A tryptophan sitting on a loop is the most distinctive residue of this site, which also includes a tyrosine and several lysines and arginines. The target is an MmcQ/YjbR family DNA-binding protein from Xanthomonadaceae, possibly just one domain of it, and the binder is an 89-residue helical minibinder. All structures and outcomes here are computed predictions, with no assay behind them.

Target: MPARPKVDEKTLRGWMEGWPGVGTDVKWGNDLCFLVAGKMFCVHCLDGAGKGSLSFKVEDARFLELTDRPGFVPAPYLARAHWVKLDDPSALARAELQALLRRAYELILARLPKKTQRELAG

Starting binder: GSEEENELLEDLFEQFMDIAQEILKKFIKYGGGSEESEKAIKRAFRRAFEPLMEKYKLPEDAKEILKKQAESQLEYVIREVRKEREKRQ

The two are predicted to dock like this:
């Protein structure tokens, strides 16, 4: 059985850096944060105990469903804000993972000032 | 929680990450991983995080979660400063 390719820093940047308003920042020396207009929506652990994991925002209605699935847990700190942590992103089909990350981006984008949202749309 | 509480928690988490990164950068660049440097790191974390916890008037369970993250980040910073000292040997 072929192993699924890793979802690494290069892959994540390739998927998301082209999205309107997306920037990145490495925090704590080992967390790659993806931000839209300065507000984070996804955190990728580059090193340490959680290396390879993704934490990201999900819809309130999906939080319990997702954290009930193997490989998903409530994100440390941010569970109350309905962030989840996916321990091994390669365990998900890529289309599903990309859809979840796109949704995280959209949830945070929708909270930006409407002027900012219009500027990014256009 | 409420959307306002969620946004607050997200902002505080980001601020904790920024503070930890700033402290790490300073102590790697200038401090070099001595015992005095580690004491100074602990003091810097306390001085930065305690007022932040007061400012936002969070529920007690949210405060406890953030305190645990601050302690975890402190341990991470100390470990990275030690690693940098060992590389310089």
């Amino acid at each position: 059985m072929p192993a699924r390719p890793k979802v690494d820093e290069k892959t994540l940047r390739g998927w998301m850096e082209g999205w309107p308003g997306v920037g990145t920042d490495v925090k704590w020396g080992n967390d790659l944060c993806f931000l839209v207009a300065g507000k984070m929506f996804c955190v990728h652990c580059l090193d340490g105990a959680g290396k390879g994991s993704l934490s990201f925002k999900v819809e309130d209605a999906r939080f319990l469903e997702l954290t009930d699935r193997p490989g998903f847990v409530p994100a440390p700190y941010l569970a109350r804000a309905h962030w989840v942590k996916l321990d091994d992103p390669s365990a998900l089909a890529r289309a599903e993972l990309q859809a979840l990350l796109r949704r995280a981006y959209e949830l945070i984008l929708a909270r930006l000032p409407k002027k900012t949202q219009r500027e990014l749309a256009g | 929680g409420s959307e306002e509480e969620n946004e607050l928690l997200e902002d505080l988490f980001e601020q904790f990450m920024d503070i930890a990164q700033e402290i790490l950068k300073k102590f790697i660049k200038y401090g070099g991983g001595s015992e005095e440097s580690e004491k100074a790191i602990k003091r810097a974390f306390r001085r930065a995080f305690e007022p932040l916890m007061e400012k936002y008037k969070l529920p007690e369970d949210a405060k406890e979660i953030l305190k645990k993250q601050a302690e975890s980040q402190l341990e991470y910073v100390i470990r990275e400063v030690r690693k940098e000292r060992e590389k310089r040997q």

The binder's helix 1 runs past the target's Arg111, Trp83, Met40 and Lys27, while helix 3 meets Arg80, Tyr77 and Trp28. Each step is compared with the parent sequence, meaning the best design so far.

The first step is S72E, at a helix 3 serine with no consistent target contact. The predicted verdict is that it stabilizes binding. Glu72 hydrogen bonds to the target's Tyr77, probably because it can span a gap that serine cannot. S72E enters the parent sequence.

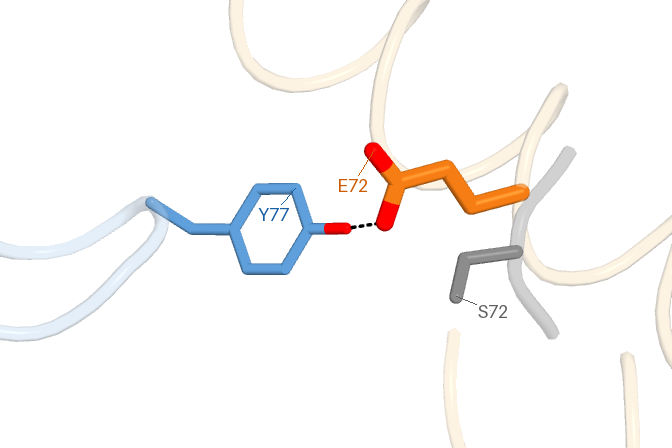
S72E beside the target's Tyr77, with the old side chain gray, the new one orange and target residues blue. Each close-up shows one of several predicted models, with close polar atoms joined by dashes; the description keeps to bonds found in a majority of the models.

Next is D18G in helix 1, where Asp18 forms a salt bridge with the target's Lys27 but also lies near its negative Asp25. With this swap applied, predicted binding is about maintained. Glycine only grazes Lys27, so losing an attraction and a repulsion together may roughly cancel. Asp18 stays.

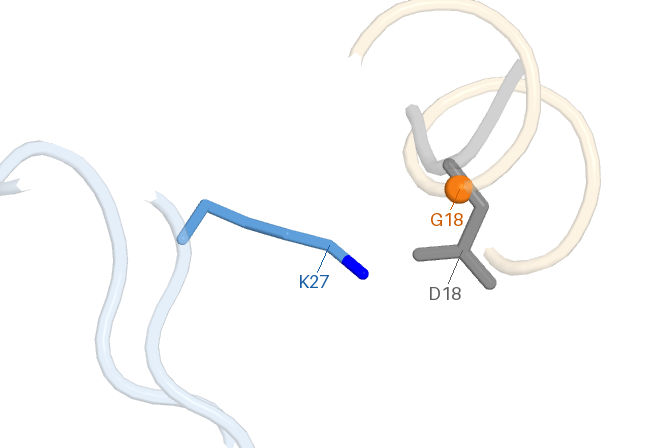
D18G with the target's Lys27.

E10I changes a helix 1 glutamate that pairs with the target's Lys57 and Arg111, lies against Ala81 and Trp83, and hydrogen bonds to Trp83. Computed binding is weaker. No reliable bound arrangement emerges, but isoleucine can supply neither the charge nor the hydrogen bond, which is a likely cause. The swap is dropped.

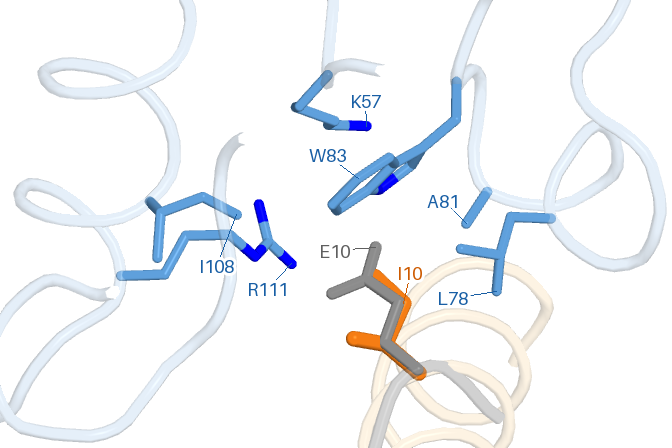
E10I among the target's Lys57, Trp83 and Arg111.

E10D+Q21S changes that same glutamate along with Gln21, which rests on the target's Lys27 and Trp28 and hydrogen bonds to the Trp28 backbone. The predicted result is a loss relative to the parent sequence. The complex is too uncertain to read contacts from. Both side chains get shorter and may fall short of their partners, but this step cannot separate them. Neither is kept.

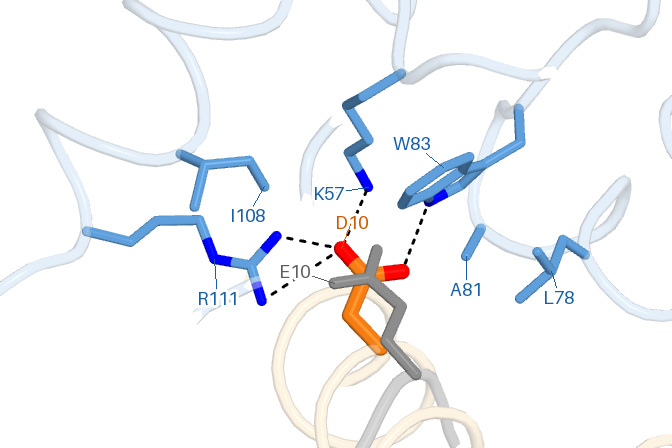
E10D with the target's Lys57, Ala81, Trp83 and Arg111.

L9S+M17F replaces two hydrophobic helix 1 residues: Leu9 leans on the target's Arg80, and Met17 on Lys27, Trp28 and Met40. The pair is predicted to destabilize binding strongly. There is no dependable model of the complex. Serine offers less nonpolar surface, and a rigid ring may not fit where flexible methionine does, so either could be responsible. Both are discarded.

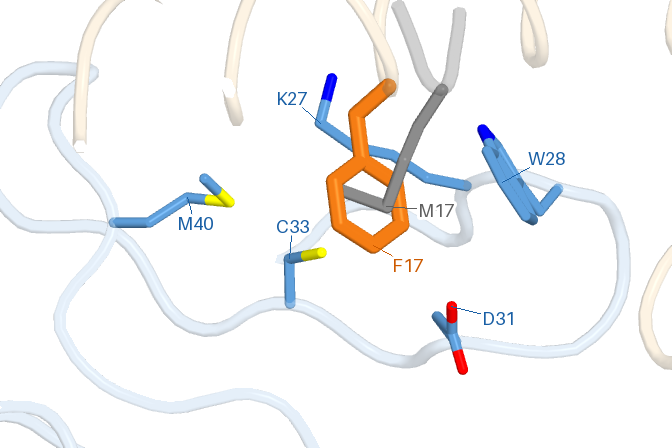
M17F near the target's Lys27, Trp28 and Met40.

E5R reverses the charge of Glu5, an early helix 1 residue that makes a salt bridge to the target's Arg80. With it applied, predicted binding is reduced. The binder cannot be placed with confidence, plausibly because an attractive pair becomes two arginines repelling each other. Glu5 remains.

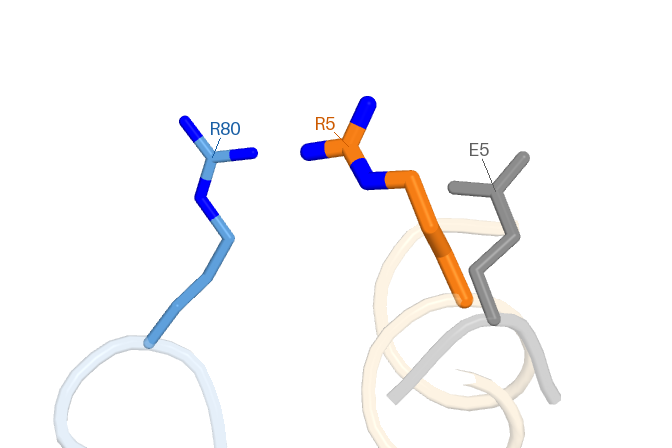
E5R and the target's Arg80.

E7Q+V77Q involves both helices. The binder's Glu7 lies along the target's Arg111, and the binder's Val77, in helix 3, touches Trp28. Computed binding is essentially unaltered. Gln7 keeps the Arg111 contact, while Gln77 stays against Trp28 and adds hydrogen bonds to its backbone and to the target's Asn30. The binder's Met17 loses Trp28, among other shifts, so gains and losses may offset. The parent sequence stands.

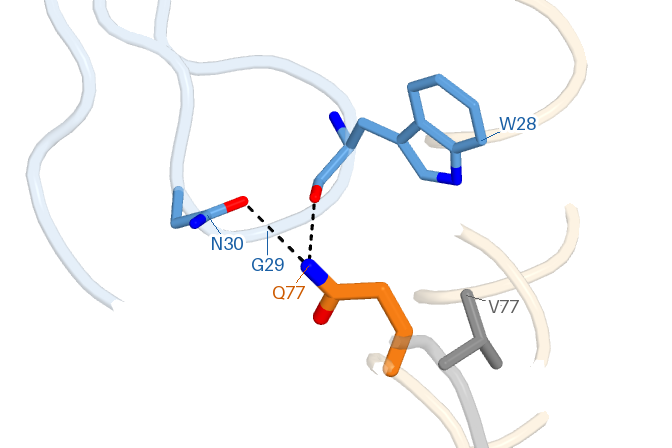
V77Q by the target's Trp28, Gly29 and Asn30, with the old binder laid onto the new pose.

Now E10D comes alone, at the glutamate linking the target's Lys57, Arg111 and Trp83. The predicted result is a large loss relative to the parent sequence, with no trustworthy bound structure. Aspartate keeps the charge but is one methylene shorter, suggesting that reach matters as well. Why the version with Q21S fares less badly is unexplained. Glu10 is retained.

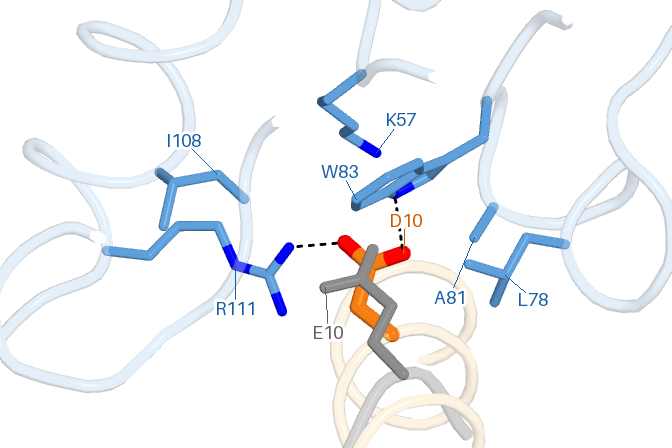
E10D facing the target's Lys57, Trp83 and Arg111.

F13H+Q21D alters Phe13, which sits against the target's Met40, Tyr77 and Leu78, and Gln21, which meets Lys27 and Trp28. The prediction is that this pair stabilizes binding. His13 keeps Tyr77 and Leu78 but gives up Met40, and Asp21 preserves the glutamine's contacts, including the Trp28 backbone hydrogen bond. An acid near Lys27 may help, but the contacts don't explain the gain, and neither swap can be credited alone. Both are carried forward.

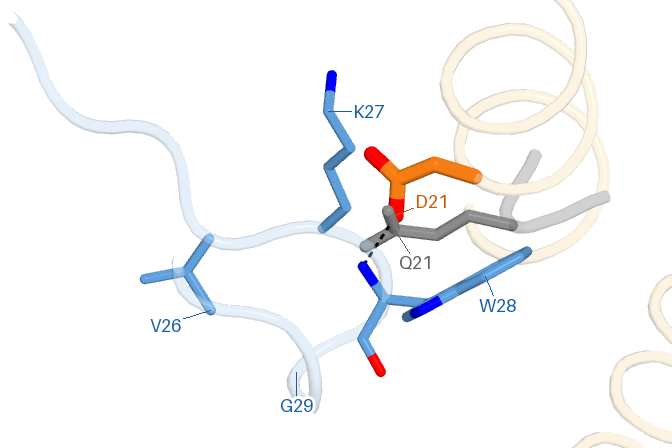
Q21D with the target's Lys27, Trp28 and Gly29.

N6E targets a helix 1 asparagine that touches the target's Ala81 and hydrogen bonds to Arg80, including its backbone. With it applied, predicted binding is enhanced. Glu6 trades those bonds for salt bridges to Lys57 and Arg111 and a hydrogen bond to His82, while lying against Ala81 and His82. The binder's Glu3 now pairs with Arg111, and Glu7 switches its salt bridge from Arg111 to Lys39. Another long acid seems to suit this positive cluster, and N6E joins the parent sequence.

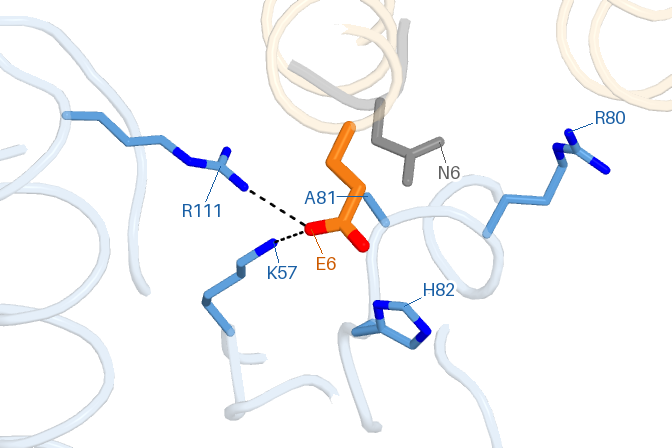
N6E among the target's Lys57, Arg80, His82 and Arg111.

Q69T+E72D shortens two helix 3 residues. Gln69 contacts the target's Trp28 and Tyr77, while Glu72 touches Trp28 and hydrogen bonds to Tyr77. Computed binding is about unchanged. Thr69 only brushes Tyr77, but Asp72 lies against it and keeps the hydrogen bond. Helix 1 picks up Trp28 contacts, which may compensate for those lost. The pair is not adopted.

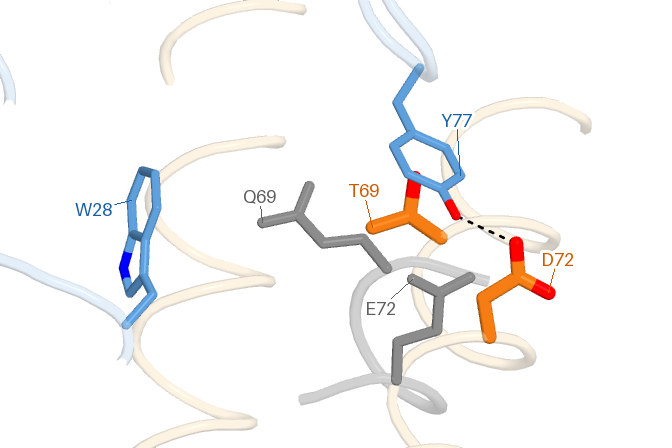
Q69T+E72D with the target's Trp28 and Tyr77.

E7K flips the charge of Glu7, which at this point pairs with the target's Lys39 and lies along Arg111. The predicted result is a loss against the parent sequence. Lys7 hardly reaches Arg111, and the binder's Glu14 moves from Lys27 to Lys39. A positive side chain is probably unwelcome between two positive target residues, and the swap is set aside.

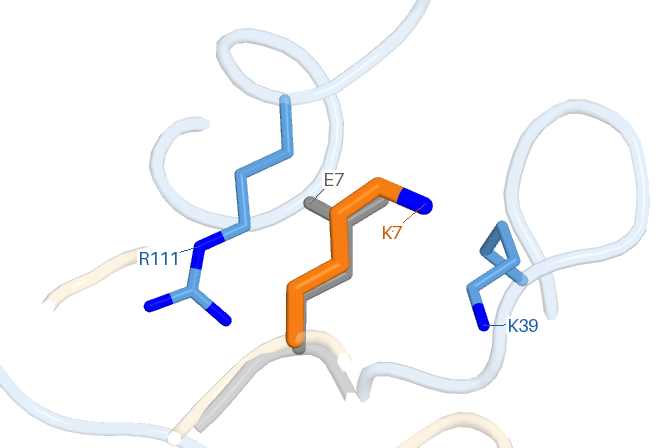
E7K with the target's Lys39 and Arg111.

A62E replaces a helix 3 alanine that rests against the target's Arg80. The predicted effect on binding is strongly destabilizing. Glu62 does form a salt bridge with Arg80, but over in helix 1, Glu7 loses Lys39 and Glu14 leaves Lys27 for Lys39. My inference is that a longer side chain here shifts how the binder sits, costing more than the new pair returns. Ala62 stays.

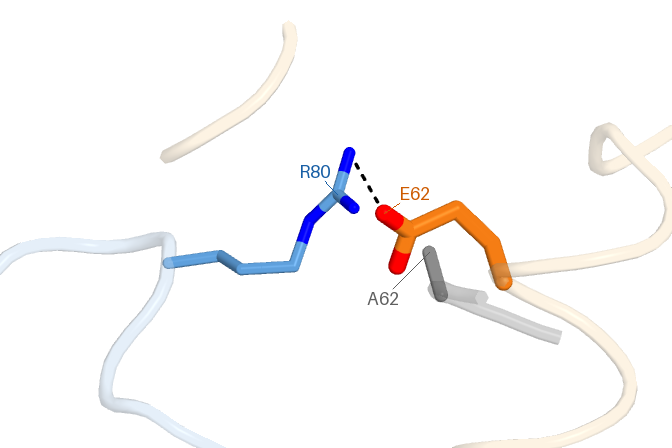
A62E against the target's Arg80.

Q73L changes a helix 3 glutamine that touches the target's Trp28. With it applied, predicted binding is greatly reduced. Leucine still touches the ring, and the binder's Tyr76 gains a hydrogen bond to the Trp28 backbone, but Gln69 and Glu72 lose their Trp28 contacts. The branched side chain may disturb how its neighbors fit, though the contacts hardly explain so large a drop. It is not kept.

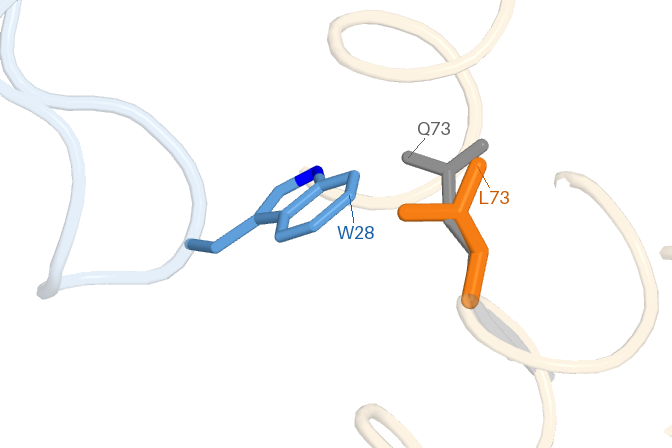
Q73L beside the target's Trp28.

Y76S removes the ring of the binder's Tyr76, which covers the target's Trp28 and Gly29 from helix 3 and hydrogen bonds to the Gly29 backbone. Computed binding is much weaker. Ser76 makes no lasting target contact, and the helix 1 salt bridges rearrange. Serine has a hydroxyl too, but presumably lacks the length and surface to hold this loop. Tyr76 is retained.

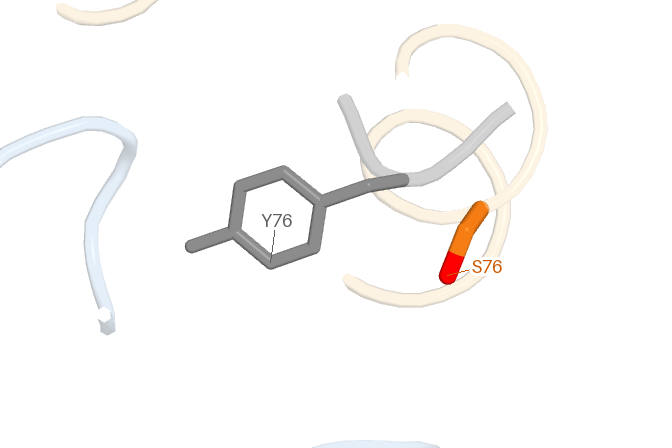
Y76S with the old binder laid onto the new pose and no target residue close enough to be drawn.

A62Q returns to the alanine against the target's Arg80, this time with a neutral side chain. The predicted result is a large loss relative to the parent sequence. Gln62 still touches Arg80, and the binder's Glu7 and Glu14 change partners much as they do with A62E. Since acid and amide behave alike, size is the likelier problem than charge. The swap is dropped.

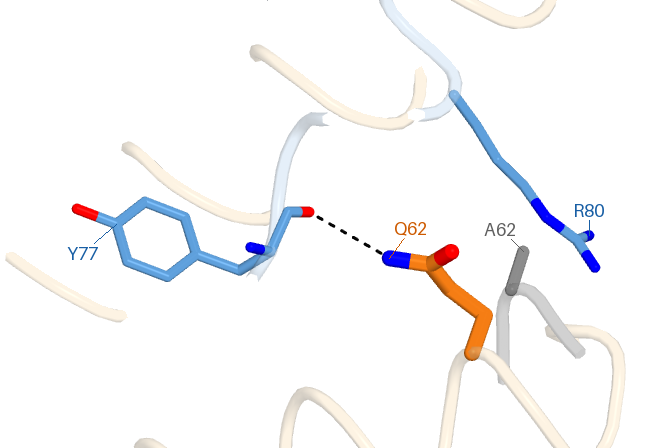
A62Q near the target's Tyr77 and Arg80.

E10W+D18Q changes Glu10, the partner of the target's Lys57, Arg111 and Trp83, together with Asp18, the partner of Lys27. The prediction is a strong destabilization of binding, and no convincing complex emerges. Position 10 is the likelier culprit, since it loses its long acid again and position 18 tolerates glycine, but the two are not separated here. Neither is carried forward.

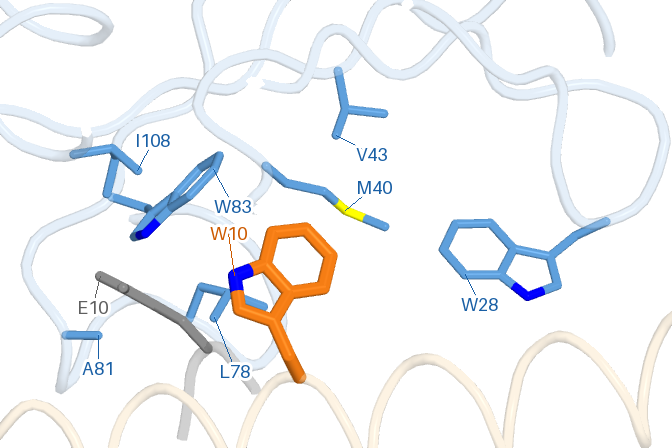
E10W among the target's Leu78, Ala81, Trp83 and Ile108.

The best design overall carries N6E+F13H+Q21D+S72E. It is predicted to bind far better than the start, with a confidently modelled interface.

Final binder: GSEEEEELLEDLHEQFMDIADEILKKFIKYGGGSEESEKAIKRAFRRAFEPLMEKYKLPEDAKEILKKQAEEQLEYVIREVRKEREKRQ

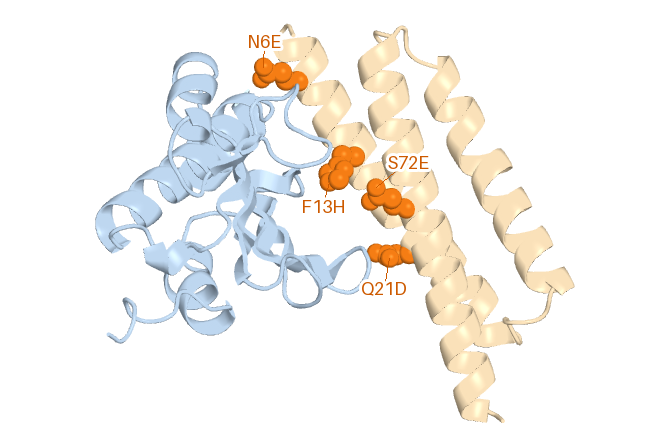
The whole final complex, with the target pale blue, the binder pale orange and side chains that differ from the start as orange spheres.

So what does this target want? The predictions favor an acidic face on helix 1, especially glutamates at binder positions 6 and 10 to reach the target's Lys57 and Arg111. At position 10, even aspartate is a poor substitute. Glu5 and Glu7 serve the target's Arg80 and Lys39, and positive charge is disfavored at both, whereas the binder's position 18 is forgiving.

Around the target's Trp28 loop, the predictions favor the binder's Tyr76 for its ring and hydroxyl, and glutamine over leucine at 73. Met17 and Asp21 meet that loop from helix 1, though neither is tested alone, and Asp21 is favored only in combination with His13. For the target's Tyr77, they favor an acid at binder position 72 that can accept a hydrogen bond. Next to Arg80, they favor keeping binder position 62 small and avoiding a longer side chain, even one that offers a salt bridge.